Scientist: Which surface of the target does this nanobody covers? The target is a bacterial HicA family toxin from a type II toxin-antitoxin system.

Target sequence: MKAADVITSLEGAGWVEVRQAGSHKQFKHPTNPNVVTVPVHGSRDLPIGTLKSIERKSGLTLRP

Starting nanobody: EVQLVESGGGLVKPGGSLRLSCAASGFPLRSYIMAWFRQAPGKEREFVSAIVSSDLKVYARSVKGRFTISRDNAKNSLYLQMNSLRAEDTAVYYCAARERDREGRFAAEYKYWGQGTLVTVSS

Structure prediction before any mutation:
């Protein structure tokens, strides 16, 4: 799953990018206290471990 | 003019099923990110599910495996199939549509909202 698709999904669920540090984008949500970080390395798929961490912190299921 | 109209809510027993519909008019539904939200009494509105693309559907963890989002482009309609309903699913369910962000800098807010349809899950 590509970083762009993950970011679009987070935004669709109400997450807002609040910071970018290098290749990493940070997202916050008004009712979730976690900060979700998405590494953006071109068009490569996110590692499965990174995707699972994003899902855990966001409370979303992002896989097809 | 743009309108979203939800229907299909009602009273159902735990373990039951309902299918919500959202009829869109004034825009082609496939050109938007379409989502369902819900709001239980005394709680903030929460995300339920979205169709981001034909191949990408997003679900809140609390509804994974029980709810299925879909759309019918010919009918310009969005659906939410809700199975294995629980009392905690009791809420007003809203259909929402989001444009892609201007300039790509911030997440777009959902601009269009339906009136909501009430789902009550009770014995």
């Amino acid at each position: 799953m590509k970083a762009a698709d993950v970011i679009t999904s987070l935004e669709g669920a109400g997450w807002v990018e609040v910071r970018q540090a290098g290749s990493h984008k940070q997202f916050k949500h008004p009712t979730n206290p976690n900060v979700v970080t998405v590494p953006v390395h071109g068009s490569r798929d996110l590692p499965i471990g990174t995707l699972k961490s994003i899902e855990r912190k966001s409370g979303l299921t992002l896989r097809p | 003019e743009v309108q979203l109209v939800e229907s299909g809510g009602g009273l159902v027993k735990p373990g039951g099923s309902l299918r919500l519909s959202c009829a869109a008019s004034g825009f082609p539904l496939r050109s938007y990110i379409m989502a369902w939200f819900r709001q239980a009494p005394g709680k903030e509105r929460e995300f339920v599910s979205a169709i981001v693309s034909s191949d990408l559907k997003v679900y809140a963890r609390s509804v994974k495996g029980r709810f299925t989002i879909s759309r019918d482009n010919a009918k310009n309609s969005l659906y939410l199939q809700m199975n294995s309903l629980r009392a905690e699913d009791t809420a007003v369910y809203y259909c929402a549509a989001r444009e892609r962000d201007r300039e790509g800098r911030f997440a777009a807010e959902y601009k269009y909202w339906g009136q909501g349809t009430l789902v009550t899950v009770s014995s």

Colleague: It covers a helix near the target's N-terminus, from Asp5 to Ala13, and a C-terminal strand, from Leu60 to Arg63, using CDR2, CDR3 and framework residues. Numbering runs sequentially along each chain. All structures and outcomes here come from computed predictions of the complex, with nothing measured.

Scientist: What happens with glycine in place of Arg98, glycine in place of Ala107 and histidine in place of Tyr110, all in the binder's CDR3?

Colleague: The modelled interface deteriorates. In the starting design, Arg98 forms a salt bridge with target Glu11, Ala107 grazes target Glu11 and Val16, and Tyr110 lies against target Gly12 and hydrogen-bonds to its backbone. The mutant has no reliable pose, and no single replacement can be blamed.

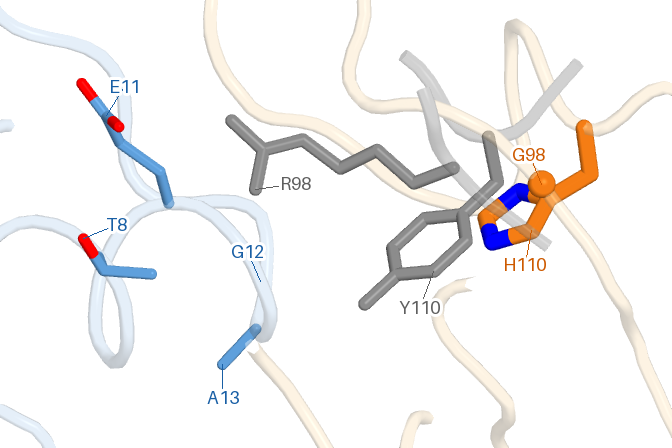
Histidine in place of Tyr110 and glycine in place of Arg98 near target Glu11 and Gly12, with old side chains gray, new ones orange and target residues blue. Throughout, dashed lines are the polar contacts of just the one model drawn; the discussion ignores those that don't recur across predictions.

Scientist: And serine in place of Val52, in CDR2?

Colleague: That is expected to hurt. Valine rests on Thr8 and Ser9 of the target helix, while the mutant cannot be placed confidently. A small polar side chain may cover this patch too poorly.

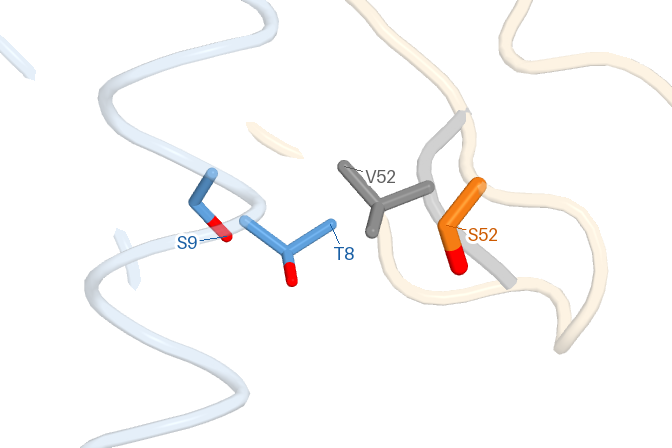
Serine in place of Val52, overlaid on the earlier pose beside target Thr8 and Ser9.

Scientist: What about lysine in place of Arg98?

Colleague: The modelled interface improves greatly, making this the current lead. Arginine's packing and salt bridge with target Glu11 give way to a hydrogen bond from lysine to that residue's backbone, and binder Leu56 loses touch with target Met1. Those contacts hardly explain the gain, though the bulky tip of arginine may fit awkwardly here.

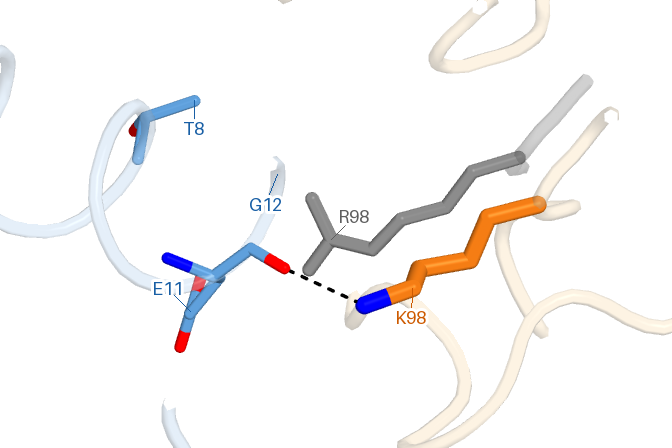
Lysine in place of Arg98, with target Thr8, Glu11 and Gly12.

Scientist: On that lead, how does leucine in place of Val52 fare?

Colleague: It is less likely to bind, by the model. Leucine meets the same target residues as valine, Thr8 and Ser9, so the cost may lie in its greater length or different branching.

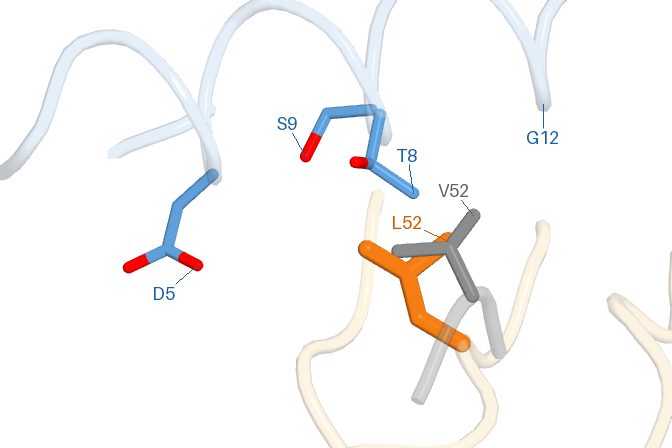
Leucine in place of Val52, with target Asp5, Thr8, Ser9 and Gly12.

Scientist: And serine in place of Val52, now alongside Lys98?

Colleague: The modelled interface deteriorates sharply, with no dependable pose. Taken with leucine, this suggests that target Thr8 and Ser9 suit a compact, nonpolar partner.

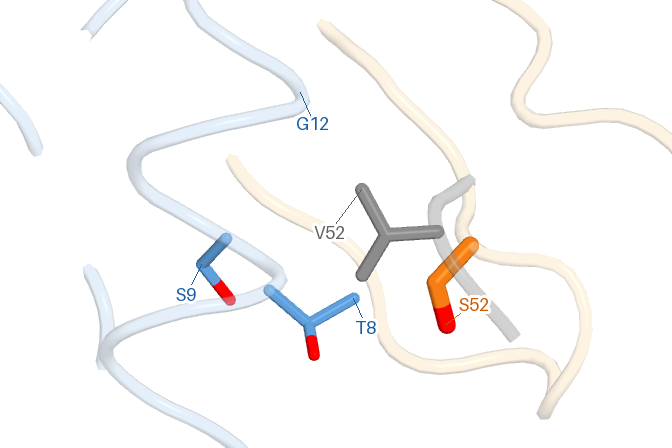
Serine in place of Val52, laid onto the earlier pose near target Thr8, Ser9 and Gly12.

Scientist: What does proline in place of Ala107 do?

Colleague: It is expected to hurt badly. Alanine has no persistent target contact in the current lead, yet the mutant's placement becomes uncertain. Proline restricts the backbone and removes an amide hydrogen, so it may distort CDR3.

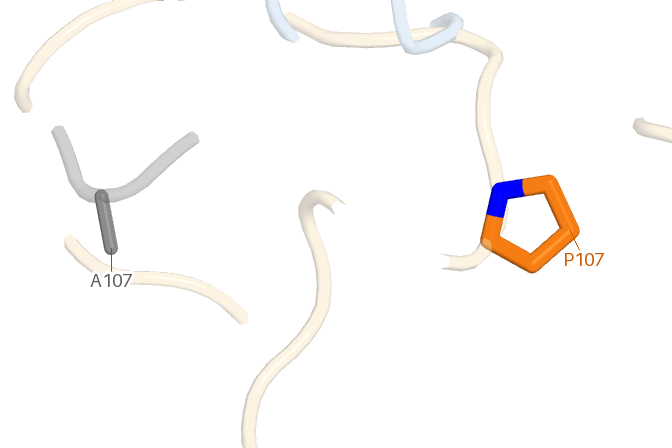
Proline in place of Ala107, overlaid on the earlier pose, with no target residue near enough to draw.

Scientist: Suppose proline in place of Ala107 comes with isoleucine in place of Leu56 and tyrosine in place of Phe106?

Colleague: By the model, that mutant is far less likely to bind. In the lead, Leu56 of CDR2 touches target Asp5 and Phe106 of CDR3 touches target Thr8. No trustworthy pose shows what their replacements do. Proline is the suspect, given its effect alone.

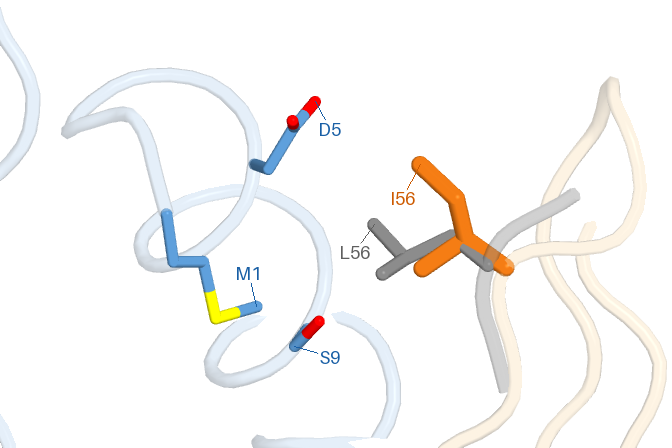
Isoleucine in place of Leu56, laid onto the earlier pose near target Met1, Asp5 and Ser9.

Scientist: How about proline in place of Ser53, in CDR2?

Colleague: This is expected to help a great deal, and it joins Lys98 in the current lead. Serine has no lasting contact, and proline only brushes target Thr8. Around it, however, binder Ile33 now meets target Thr8, binder Ser54 hydrogen-bonds to target Asp5, and binder Leu56 regains target Met1. Binder Arg61 loses its hydrogen bond to the backbone of target Glu55. Proline may hold the loop in a shape that presents its neighbours to the helix.

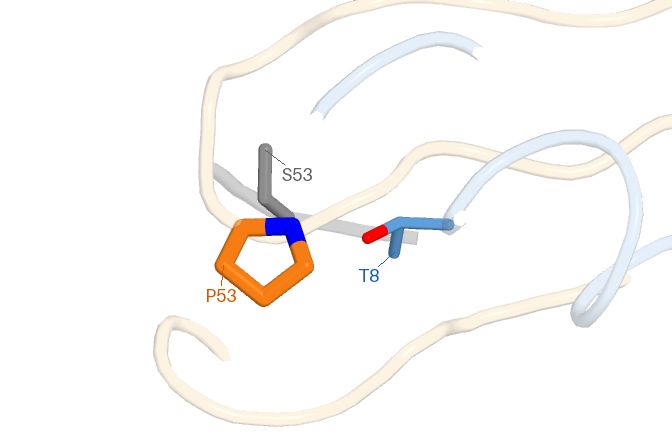
Proline in place of Ser53, beside target Thr8.

Scientist: And tyrosine in place of Phe106 by itself?

Colleague: The modelled interface is about the same, so the lead keeps phenylalanine. Either ring sits against target Thr8, and the added hydroxyl seems to contribute little.

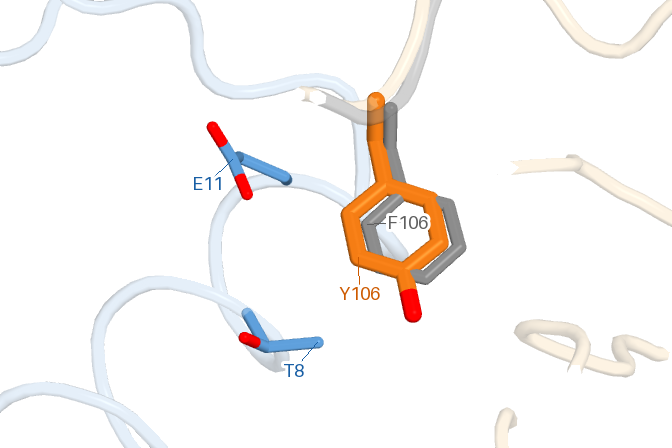
Tyrosine in place of Phe106, with target Thr8 and Glu11.

Scientist: What follows from methionine in place of Ile33, in CDR1?

Colleague: The modelled interface deteriorates markedly. Both side chains touch target Thr8 and Gly12, but binder Ser54 loses its bond to target Asp5. Target Arg63 also loses its backbone pairing with binder Lys57 and its packing with binder Tyr59, although binder Arg61 regains target Glu55. The longer, unbranched methionine may shift how the nanobody sits.

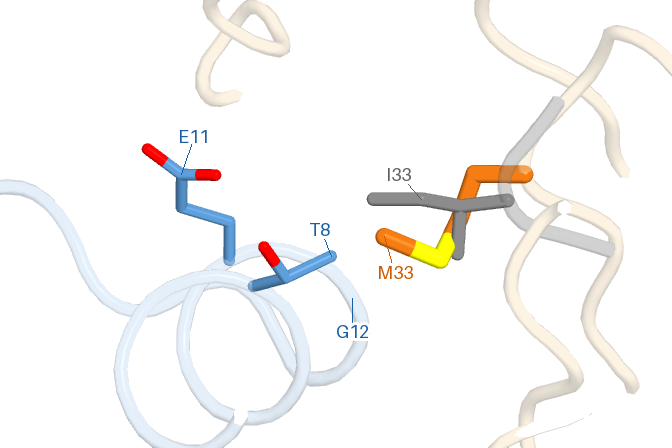
Methionine in place of Ile33, with target Thr8, Glu11 and Gly12.

Scientist: And asparagine in place of Ser54, in CDR2?

Colleague: Binding becomes much less likely, by the model. Asparagine keeps serine's hydrogen bond to target Asp5, and binder Arg61 again reaches the backbone of target Glu55. The contacts leave this drop unexplained.

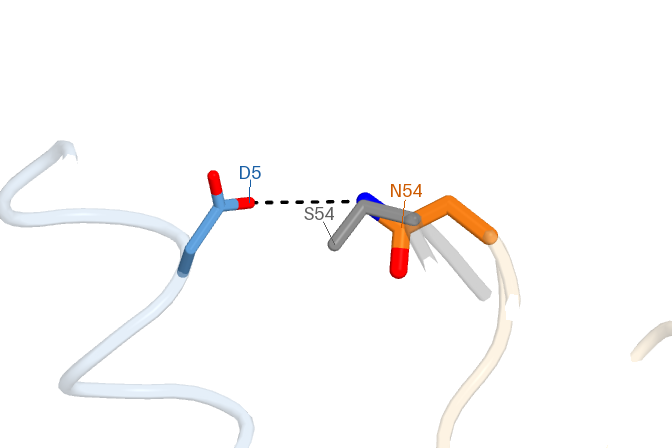
Asparagine in place of Ser54, beside target Asp5.

Scientist: What about asparagine in place of Lys98?

Colleague: It is expected to make little difference, and lysine stays. Asparagine gives up the bond to the backbone of target Glu11 and finds no stable substitute. That bond therefore looks dispensable, and lysine's earlier gain may owe more to removing arginine.

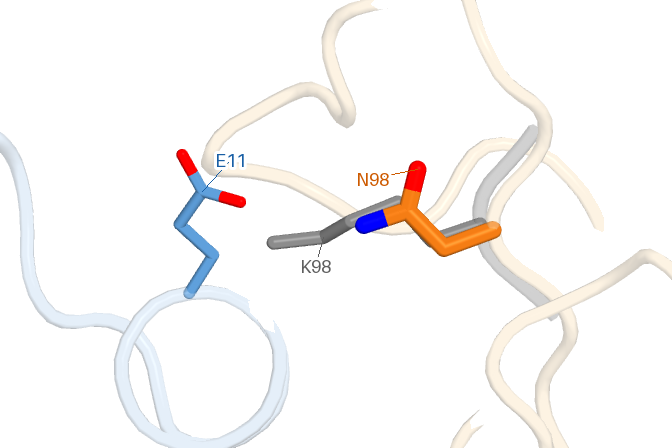
Asparagine in place of Lys98, beside target Glu11.

Scientist: How does a mutant fare with methionine in place of Ile33, tyrosine in place of Phe106 and proline in place of Ala107?

Colleague: That combination is expected to hurt severely. The lead's Ile33 and Phe106 both lean on target Thr8, while Ala107 has no regular partner. The mutant's pose is too uncertain to read, but the methionine and the proline are each unfavorable alone.

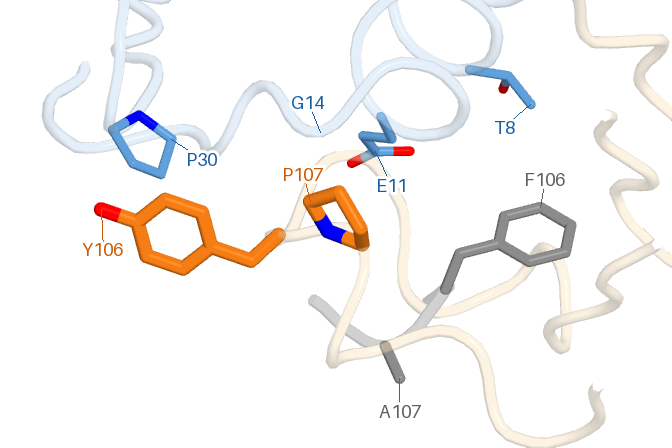
Tyrosine in place of Phe106 and proline in place of Ala107, overlaid on the earlier pose with target Thr8, Glu11, Gly14 and Pro30.

Scientist: And glycine in place of Asp55, isoleucine in place of Leu56 and tyrosine in place of Phe106?

Colleague: The modelled interface improves, and all three enter the current lead. Glycine, like aspartate, only skims target Arg63 and Pro64. Isoleucine keeps leucine's contacts with target Met1, Asp5, Arg63 and Pro64, while tyrosine reaches target Glu11 as well as Thr8. Binder Lys64 is also no longer close to target Arg63, which may ease repulsion between positive charges. No one replacement can take the credit.

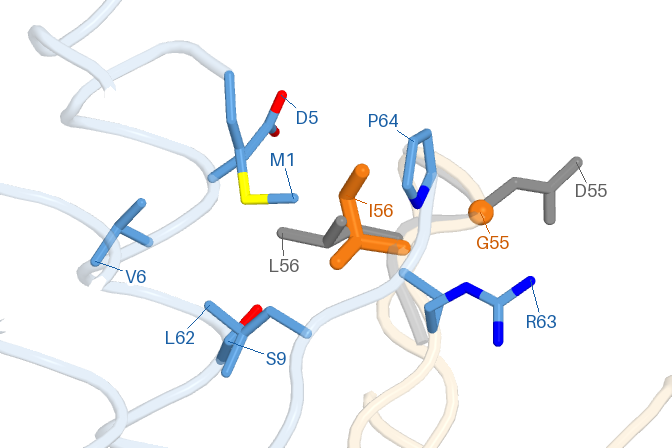
Isoleucine in place of Leu56 and glycine in place of Asp55, with target residues including Met1, Asp5, Arg63 and Pro64.

Scientist: What does isoleucine in place of Lys57 do in CDR2?

Colleague: It makes the nanobody far less likely to bind, by the model. The backbone hydrogen bond with target Arg63 survives, and binder Arg61 regains the backbone of target Glu55, so the contacts offer no clear cause. A branched, nonpolar side chain may suit this part of the loop poorly.

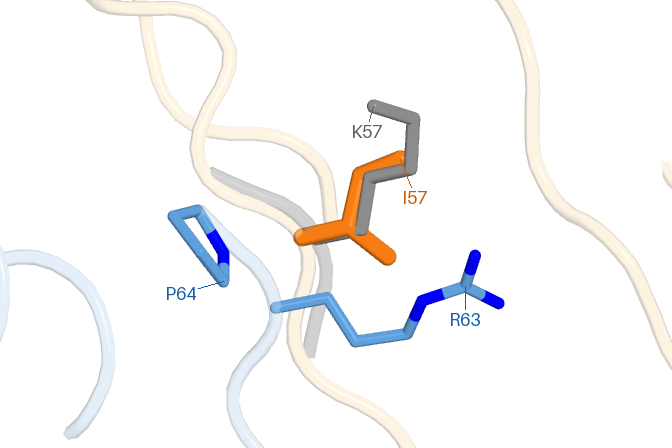
Isoleucine in place of Lys57, with target Arg63 and Pro64.

Scientist: And serine in place of Val52, serine in place of Tyr59 and histidine in place of Tyr110?

Colleague: The modelled interface deteriorates greatly, leaving no convincing pose. In the lead, Val52 covers target Thr8, Tyr59 pairs with the backbone of target Thr61 and rests on target Arg63, and Tyr110 engages target Gly12. Smaller side chains may weaken the hold on both helix and strand, but only serine at 52 has a result by itself.

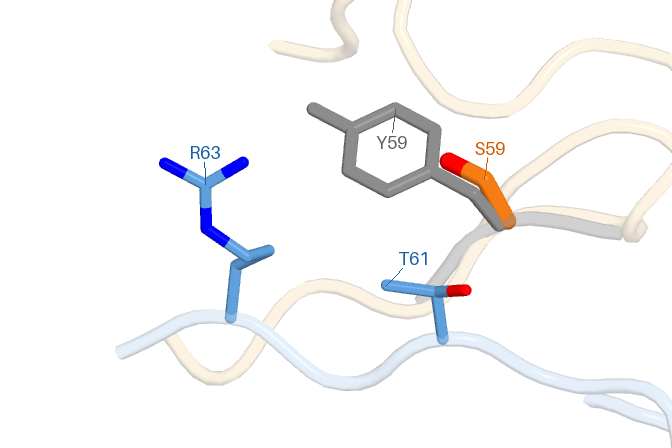
Serine in place of Tyr59, laid onto the earlier pose near target Thr61 and Arg63.

Scientist: Which design comes out best overall?

Colleague: The one carrying Pro53, Gly55, Ile56, Lys98 and Tyr106. By the model, it is far more likely to bind than the starting nanobody, and its interface is predicted with confidence.

Final sequence: EVQLVESGGGLVKPGGSLRLSCAASGFPLRSYIMAWFRQAPGKEREFVSAIVPSGIKVYARSVKGRFTISRDNAKNSLYLQMNSLRAEDTAVYYCAAKERDREGRYAAEYKYWGQGTLVTVSS

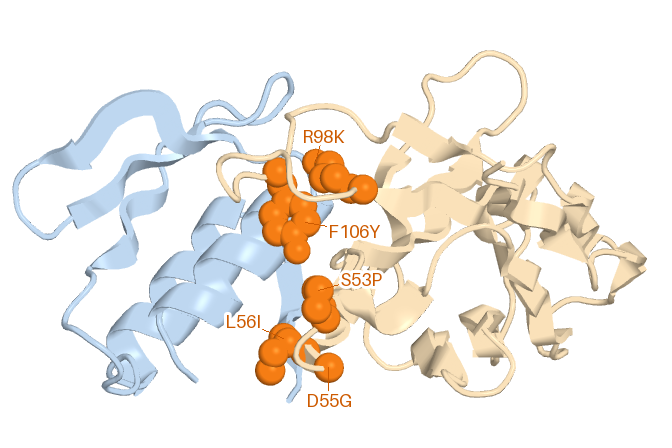
The whole final complex, with the target pale blue, the binder pale orange and side chains that differ from the start as orange spheres.

Scientist: So what does this target want from a binder?

Colleague: Against the target helix, the predictions favor branched nonpolar side chains, Ile33 and Val52, around target Thr8, with a small polar Ser54 bonding to target Asp5 and Pro53 probably shaping the loop. Either phenylalanine or tyrosine serves at binder position 106, and lysine or asparagine at 98. Binder Tyr110 covers target Gly12, though its separate contribution is unknown.

Along the other edge, binder Lys57, Tyr59 and Arg61 pair backbone to backbone with target Arg63, Thr61 and Gly59. The binder's nonpolar Phe47, Ile56 and Val58 bridge helix and strand.

The predictions argue against methionine at binder position 33, serine or leucine at 52, asparagine at 54, isoleucine at 57, arginine at 98 and proline at 107. Several of these keep their local contacts, so side-chain size and loop shape appear to matter even when the same partners touch.